# Designing a minibinder for a GHMP kinase protein

The target, a bacterial GHMP kinase C-terminal domain-containing protein: MDQFAVMQGKKDHVIMLDCRSLEFRYFPLKMREYVLVLVNTGVKHSLASSEYNKRRQECDMGVSILKKYDDSINSLRDVSLNFIEAHKDEIPDVVYKRCTYVIEENIRLQNACEQLLNGDVYAFGQFMYGSHEGLRDKYEVSCPELDQLVEIAKSVEGVLGARMMGGGFGGCTINLIKKRQVELFKEFIKQKYTTPDGKEPQIYEVVIEDGTKQIA

The starting binder, 66 residues long: EVLFEFPVPPDSFALLIAIRVRVDGEDVRFFAPLFAPDGGRRRVRSRIDDDGRLVAEVTDADDDDD

Predicted starting complex, target first:
């Protein structure tokens, strides 16, 4: 490993990481009226290494094709939605779908951060739903249990957004909820969702961690 | 110590959040992606640094990393 950056959390903030430059920036997410809640599907969800490599190869193929028409393209970050749409007929359908998701997610993320600067937590939550839909429909990395939990979340008044999680908590959804609706949300989840082995789902309330605090 | 790792997309942006959650009476701390597709060459790894603070490290994966 020959490049790295080190980041700390900041209370009531999220971090936008530029994966090209490795620079990062904090954006406010004020949690006075809101809470984040994880819901565990009870299914370990992560892509197998072969499936992970397949998504990367499909995106790389898209870049290679598009570079033939514009030599300045070195990654999907260099590609506008209009440009890829103009070349749709030259791209295999699956490759087009994967690449379009990546381009859309980059745009969606930046728009979501702008809404945080405007204090529009509702809009931020709506972008969370859009991200999940892209993962489900275009990148095809979700599963029925994750999709079901997101649909349940959408049905509860006061839930602003929900999407699947990755990392060490793969198999969970993360849900942005008005504090006054958290108990109703938990009841609805337990009523509507049962884990594959027939148990109540684990539900966790989340605190945004302040990286300046010493924990050990 | 808790170590979580996930890939981020190549040359894209990712939106991360540092979180603490209580699981079975213990606090679990990690960085989670709020917006990012799975997959990519970059990795984000959560760890406790020498000063006892939660940090996320960004590294490049080798060609044969999962």
């Amino acid at each position: 490993m020959d490049q790295f950056a080190v980041m700390q959390g900041k209370k009531d903030h999220v971090i936008m990481l530029d994966c090209r430059s490795l620079e990062f920036r904090y954006f406010p997410l004020k949690m006075r009226e809101y809470v984040l809640v994880l819901v565990n599907t009870g299914v370990k969800h992560s892509l197998a290494s072969s499936e992970y490599n397949k998504r990367r190869q499909e995106c790389d193929m898209g870049v290679s094709i598009l570079k033939k028409y514009d030599d300045s393209i070195n990654s999907l970050r260099d590609v506008s939605l209009n440009f890829i749409e103009a070349h749709k007929d030259e791209i295999p359908d699956v490759v087009y779908k994967r690449c379009t998701y990546v381009i859309e997610e980059n745009i969606r993320l930046q728009n979501a951060c702008e809404q945080l600067l405007n204090g529009d937590v509702y809009a931020f939550g709506q972008f969370m739903y859009g991200s999940h839909e892209g993962l489900r429909d275009k990148y095809e990395v979700s599963c029925p249990e994750l999709d079901q939990l997101v649909e349940i979340a959408k049905s509860v008044e006061g839930v602003l957004g929900a999407r699947m999680m990755g990392g060490g908590f793969g198999g969970c959804t993360i849900n942005l909820i008005k504090k006054r609706q958290v108990e109703l949300f938990k009841e609805f989840i337990k009523q509507k969702y049962t884990t594959p082995d027939g148990k109540e789902p684990q539900i966790y309330e989340v605190v945004i961690e302040d990286g300046t605090k010493q924990i050990a | 110590e808790v170590l979580f790792e996930f890939p981020v997309p190549p040359d894209s942006f990712a939106l991360l959040i540092a979180i603490r959650v209580r699981v079975d009476g213990e606090d679990v701390r990690f960085f989670a992606p709020l917006f990012a597709p799975d997959g990519g060459r970059r990795r984000v790894r959560s760890r406790i640094d020498d000063d006892g603070r939660l940090v996320a490290e960004v590294t490049d994966a080798d060609d044969d990393d999962d």

The site combines strands, helices and loops. The binder pairs its backbone with target strand residues such as Met7, Ile15 and Leu17, rests side chains against the helical residues Leu109 and Phe124, and reaches a glycine-rich loop near target Phe169.

Every structure and binding effect here is a prediction, presumably a reasonable one, and nothing has been measured. Each mutant is made from the best design so far, called the template, and compared with it.

## The central strands and their surroundings

Is any binding penalty predicted from F4H, A18M, P37Q and G40L together?

Result: Yes, a penalty is predicted, so the starting design remains the template. Binder His4 gives up phenylalanine's packing on target Gly168 and Phe169 for a hydrogen bond to the Gly167 backbone. Met18 adds packing around target Glu209, Gln37 adds hydrogen bonds to target Val102 and Asn106, and Leu40 reaches target Tyr52 and Asn53. Yet binder Phe35 and Ala36 lose contact with target Glu105. More contacts need not mean a better fit, and no single mutation can be blamed.

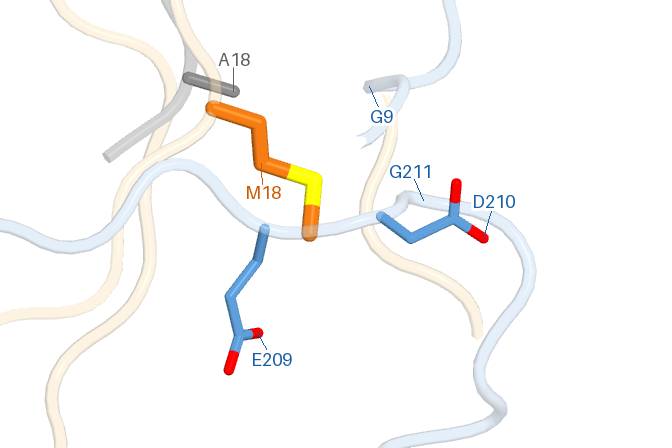
A18M near target Gly9, Glu209 and Gly211, with the old side chain gray, the new one orange and target residues blue. Only one of the repeated predictions is pictured each time, with dashes for its possible hydrogen bonds; the text follows the consensus of the predictions, so the two can differ.

Would F6V with V21I help or hurt the interaction with the target?

Result: Neither, by prediction, and the template stays. Binder Phe6 only grazes target Gly167, so valine has little to lose. In the second strand, Ile21 keeps valine's contacts with target Phe169, Tyr204 and Val206 and also reaches Leu38, without evident benefit.

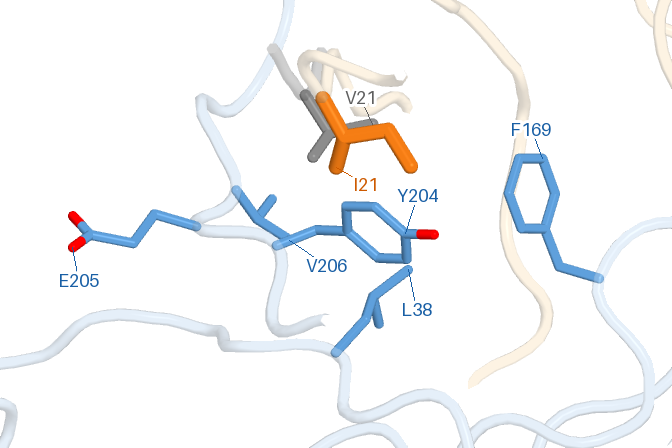
V21I among target Leu38, Phe169, Tyr204 and Val206.

What is the binding verdict on F13E, V23K, L34E and L54E?

Result: Strongly unfavorable, with far weaker predicted binding, and the set is dropped. The mutant cannot be placed reliably on the target. In the template, binder Phe13 lies against target Met16 and Leu109, Val23 against Phe169 and Tyr204, Leu34 against Ile174, and Leu54 against Glu209. Charges probably cost too much to bury on these largely nonpolar surfaces, and Glu54 might repel target Glu209, but the effects cannot be separated.

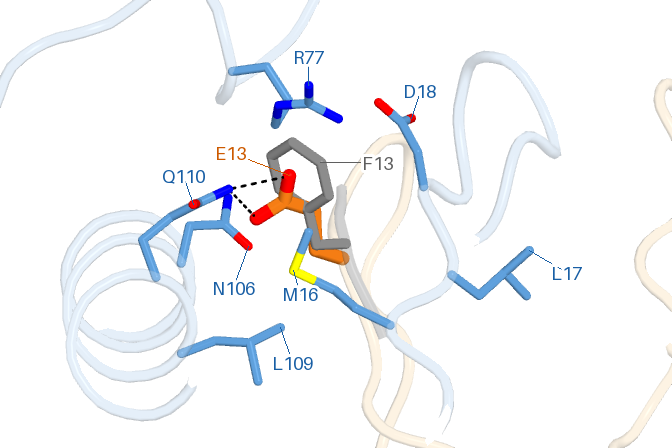
F13E with target Met16, Asp18, Arg77, Asn106 and Leu109.

Which direction does the predicted affinity move with V21I and A36S?

Result: It stays about where it is, as does the template. Binder Ile21 again reaches target Leu38, this time letting go of Phe169. Ser36 keeps alanine's hydrogen bond to target Glu105, which uses the binder's backbone and so needs no particular side chain.

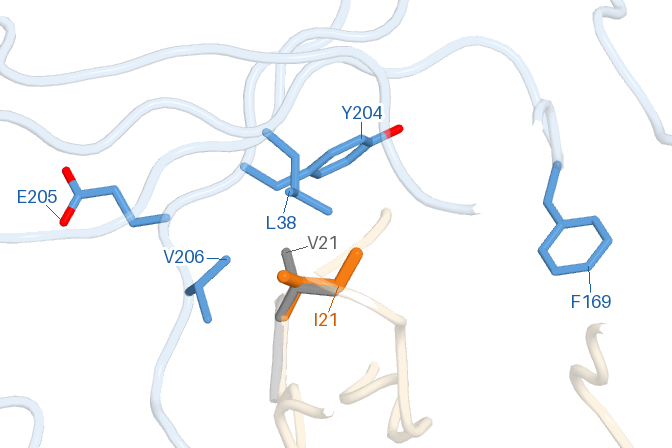
V21I beside target Leu38, Phe169, Tyr204 and Val206.

Would the R43Q and L54I mutant be preferred over the template?

Result: No, the template is expected to bind better and is retained. Binder position 43 has no lasting target contact as either residue, and Ile54 touches target Glu209 just as leucine does. The contacts leave this loss unexplained.

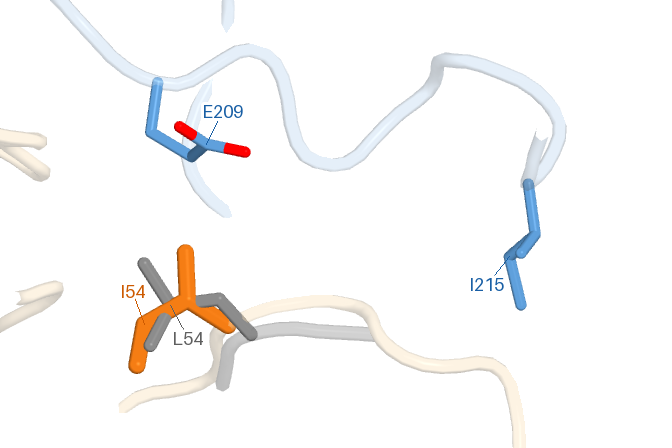
L54I near target Glu209 and Ile215.

## The outer strands and the first loop

Is there a predicted binding penalty from P10E with E57T?

Result: None; a bonus is predicted, and this mutant becomes the template. Binder Pro10 has no stable contact, whereas Glu10 forms a backbone-to-backbone hydrogen bond with target Arg20. Replacing proline supplies an amide hydrogen and frees the loop, which may allow that bond. Thr57, like the glutamate before it, only brushes target Ala5 and Val6, but threonine suits strands and could share the credit.

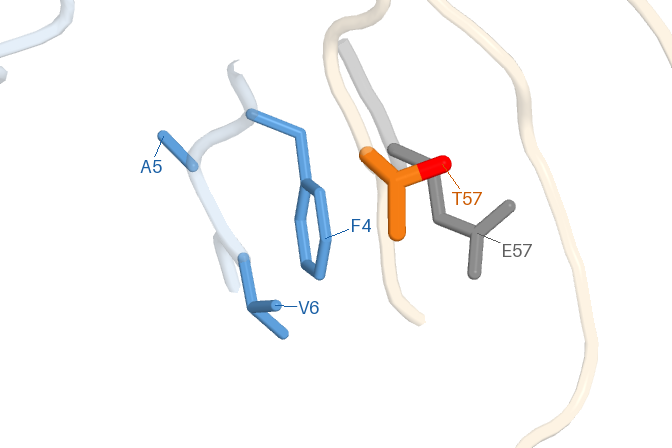
E57T beside target Phe4, Ala5 and Val6.

Would F4V help or hurt the interaction?

Result: Neither, really: predicted binding holds level and the template is unchanged. Binder Val4 loses the ring's packing on target Gly168 and Phe169, while binder Pro33 and Leu34 pick up target Gly166 and Phe124. The aromatic contact in this first strand appears dispensable.

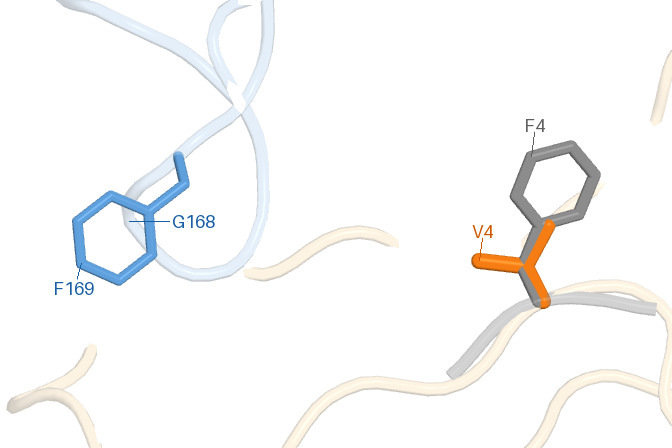
F4V near target Gly168 and Phe169.

What is the verdict on F13W?

Result: Indifferent, with no real change in predicted binding, so Phe13 stays. Binder Trp13 covers much the same target surface, including Met16, Asp18, Arg77 and Leu109. It loses Gln110 and exchanges a backbone hydrogen bond to Asn106 for packing. The site seems to accept a larger ring without rewarding it.

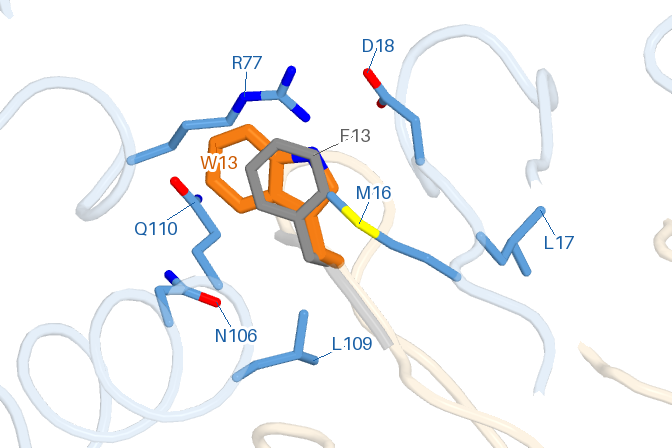
F13W against target Met16, Asp18, Arg77, Asn106 and Leu109.

Which way does the affinity move with D11F and L16F?

Result: Nowhere much, in the prediction, and neither is kept. Binder Phe11 gives up aspartate's salt bridge to target Arg20, but extends its packing from Ser75 to Leu76, Arg77 and Val102 and bonds to Arg77 through its backbone. Phe16 retains leucine's contacts with target Met7 and Leu17 and adds packing on Ile15. New packing may simply offset the lost charge pair.

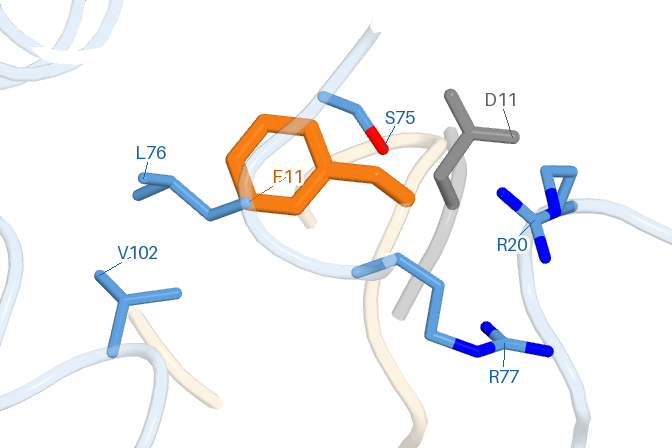
D11F among target Arg20, Ser75, Leu76, Arg77 and Val102.

## The second strand and the flanking loops

Would the I19T mutant be preferred for engaging the target?

Result: No; neither is predicted to bind better, so the template stands. Binder Thr19 rests on target Val206 as isoleucine does. Both branch at the beta carbon and suit a strand, which may explain why the smaller, more polar residue serves.

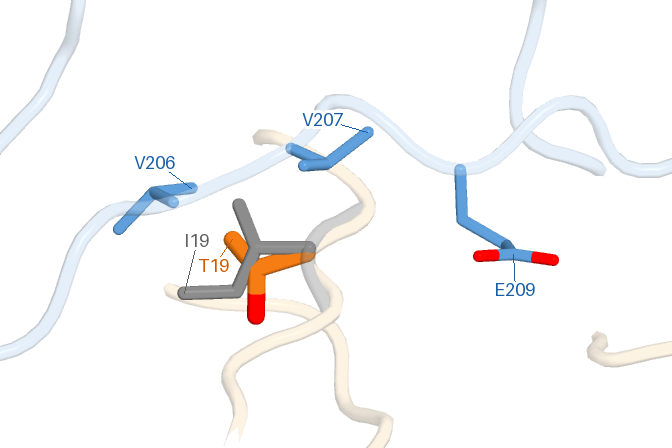
I19T near target Val206, Val207 and Glu209.

Does D51T carry any predicted binding penalty?

Result: None, and no bonus either, so Asp51 remains. The binder loop loses a backbone hydrogen bond to target Gln214, leaving Thr51 only faintly in touch with Gln214 and Ala216. That peripheral bond seems to matter little.

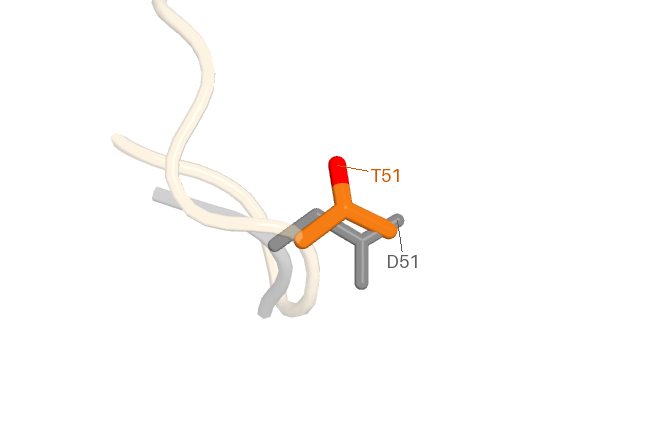
D51T, with no target residue close enough to be drawn.

Would D38P help or hurt the interaction?

Result: It is predicted to help, and it joins the template. Binder Asp38 lies against target Tyr52 and Tyr139, with a backbone hydrogen bond to the latter. Pro38 lacks that bond here but extends the packing to Tyr101 and Leu135. A nonpolar ring probably suits this tyrosine-rich patch better than a carboxylate, and may also stiffen the loop. The gain comes even though binder Asp11 loses its salt bridge to target Arg20.

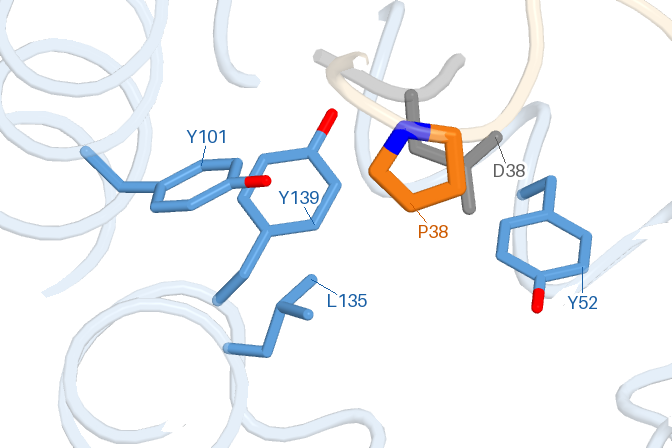
D38P among target Tyr52, Tyr101, Leu135 and Tyr139.

What is the binding verdict on P9E, E10K, V21I and L54V?

Result: Unfavorable, with weaker predicted binding, and all are discarded. Binder Glu9 loses proline's packing on target Arg56 and only skims Cys19. Lys10 keeps the backbone bond to target Arg20 but brings positive charge near that arginine. Ile21 adds target Leu38 and Val206, and Val54 still touches target Glu209. Since V21I appears in two neutral mutants, suspicion falls on the others, though none is tested alone.

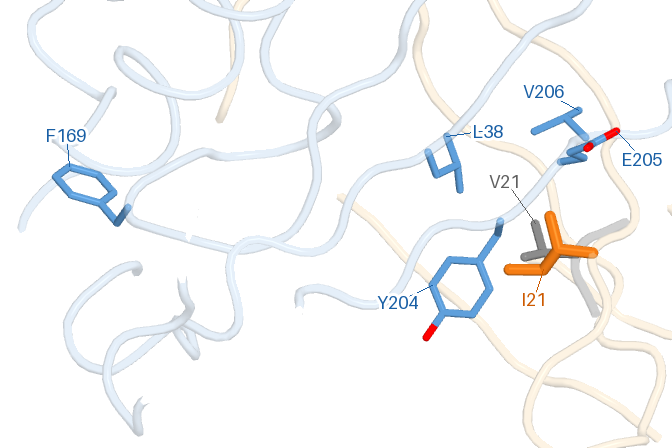
V21I with target Leu38, Phe169, Tyr204 and Val206.

Which direction does the predicted affinity take with L16Y?

Result: Downward, so the template keeps Leu16. Binder Tyr16 preserves the backbone pairing with target Ile15 and the packing on Leu17, but loses Met7; nearby, binder Leu34 loses target Ile174. Phenylalanine at position 16 keeps the Met7 contact in a neutral double mutant, so the trouble may be tyrosine's hydroxyl more than its ring.

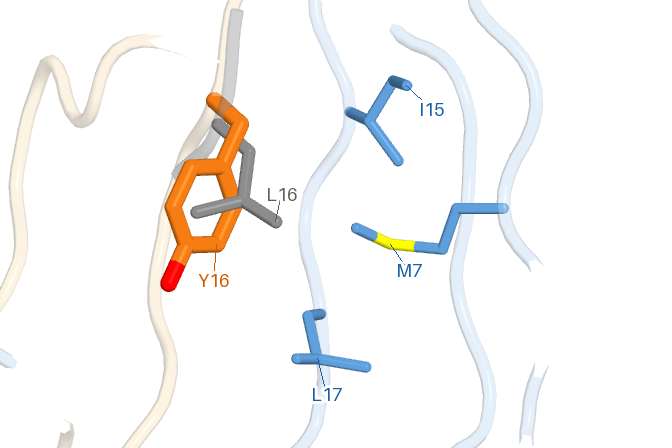
L16Y beside target Met7, Ile15 and Leu17.

## The helical pocket and neighboring positions

Would F31W with F35L be preferred over the template?

Result: No; their predicted binding is about equal, and the template stays. Binder Trp31 meets target Gln8, Gly9 and Ile15 just as phenylalanine does. Binder Phe35 fills a pocket lined by target Arg108, Leu109, Ala112, Phe124, Phe127, Met128 and Ser131, of which Leu35 reaches only Leu109 and Phe124. A smaller nonpolar residue may suffice, unless Trp31 is masking a loss.

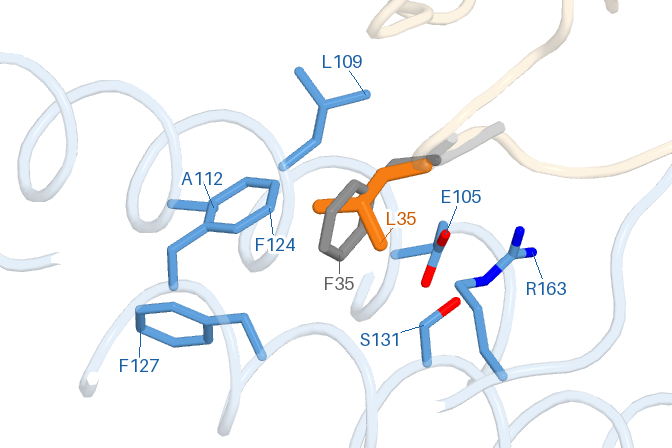
F35L among target Leu109, Ala112, Phe124, Phe127 and Ser131.

Is any binding penalty expected from R29N with F35Y?

Result: Yes, a predicted penalty, and the pair is dropped. Binder Asn29 still touches target Ile215 but loses arginine's salt bridge to Glu209, along with its proximity to the like charge of Lys213. Tyr35 keeps the pocket contacts and adds hydrogen bonds to the backbone of target Phe124 and Met128. Those bonds may not repay burying a hydroxyl, or the missing salt bridge may be responsible.

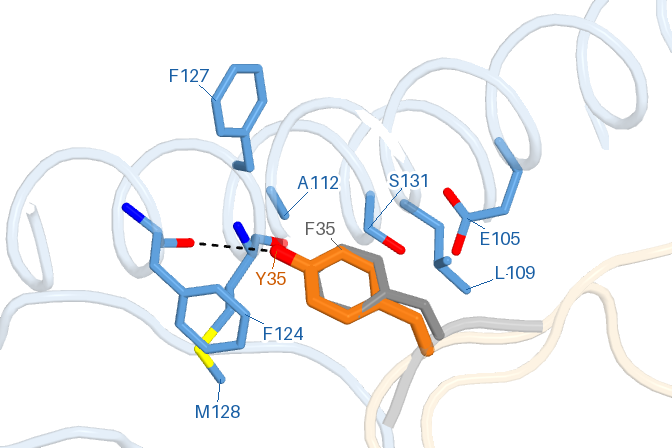
F35Y among target Leu109, Phe124, Phe127, Met128 and Ser131.

Would P9L, A36S, P37V and D63A together help or hurt the interaction?

Result: They are predicted to help, and all are carried forward. Binder Leu9 keeps proline's contact with target Arg56 and reaches Val102. Val37 leaves target Val102 for Tyr101 and Tyr139, while still touching Glu105. Ser36 moves its backbone hydrogen bond from target Glu105 to Arg163, and position 63 has no lasting contact before or after. A36S brings no gain when paired with V21I earlier, so better nonpolar packing by the two loops is a plausible, unproven explanation.

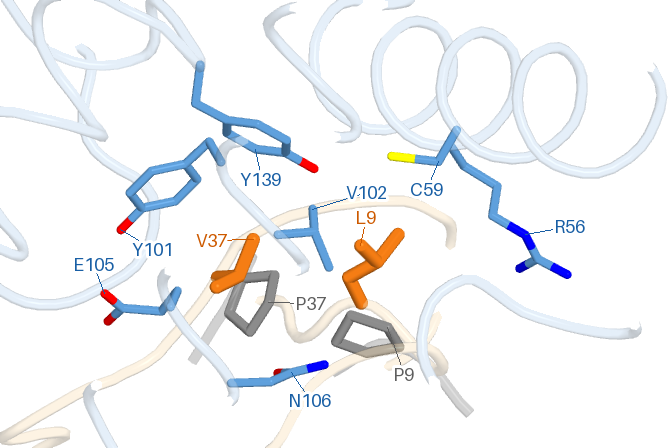
P37V and P9L near target Arg56, Tyr101, Val102, Glu105 and Tyr139.

## The whole interface

This last mutant is the best overall. It carries P9L, P10E, A36S, P37V, D38P, E57T and D63A, has a confidently modelled interface, and is predicted to bind far better than the starting design.

Its sequence: EVLFEFPVLEDSFALLIAIRVRVDGEDVRFFAPLFSVPGGRRRVRSRIDDDGRLVATVTDADADDD

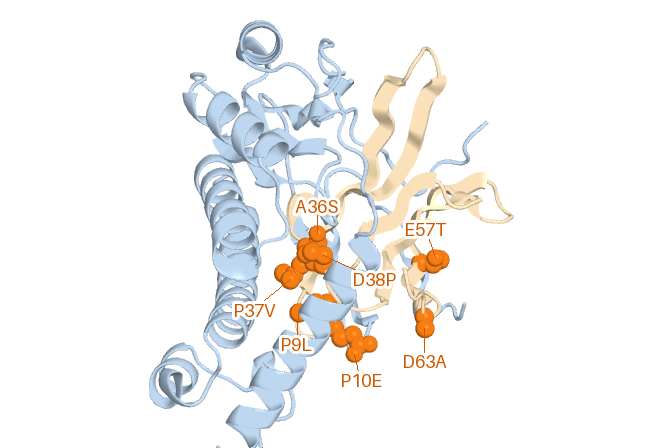
The final complex, with the target pale blue, the binder pale orange and side chains that differ from the start as orange spheres.

What does this target want from a binder? The predictions favor a frame of paired backbones, with binder positions 14, 16, 18, 20, 56 and 58 hydrogen-bonded to the target's main chain, and nonpolar side chains projecting from the strands. That means an aromatic residue at binder position 13, leucine at 16 and 34, valine or isoleucine at 21, valine at 23, and phenylalanine or perhaps leucine at 35. Binder Arg29, paired with target Glu209, appears worth keeping.

The predicted gains all involve the loops. Proline at binder position 38, against the target's tyrosines, is the only one isolated. As parts of larger sets, the predictions also favor leucine at 9, valine at 37 and glutamate at 10, which forms a salt bridge with target Arg56 in the final model.

Binder positions 4, 19 and 51 look tolerant of the substitutions tried. The predictions argue against tyrosine at 16 and against charging the nonpolar positions 13, 23, 34 and 54 together. More tentatively, they also discourage tyrosine at 35 and replacing Leu54, both seen only alongside other mutations.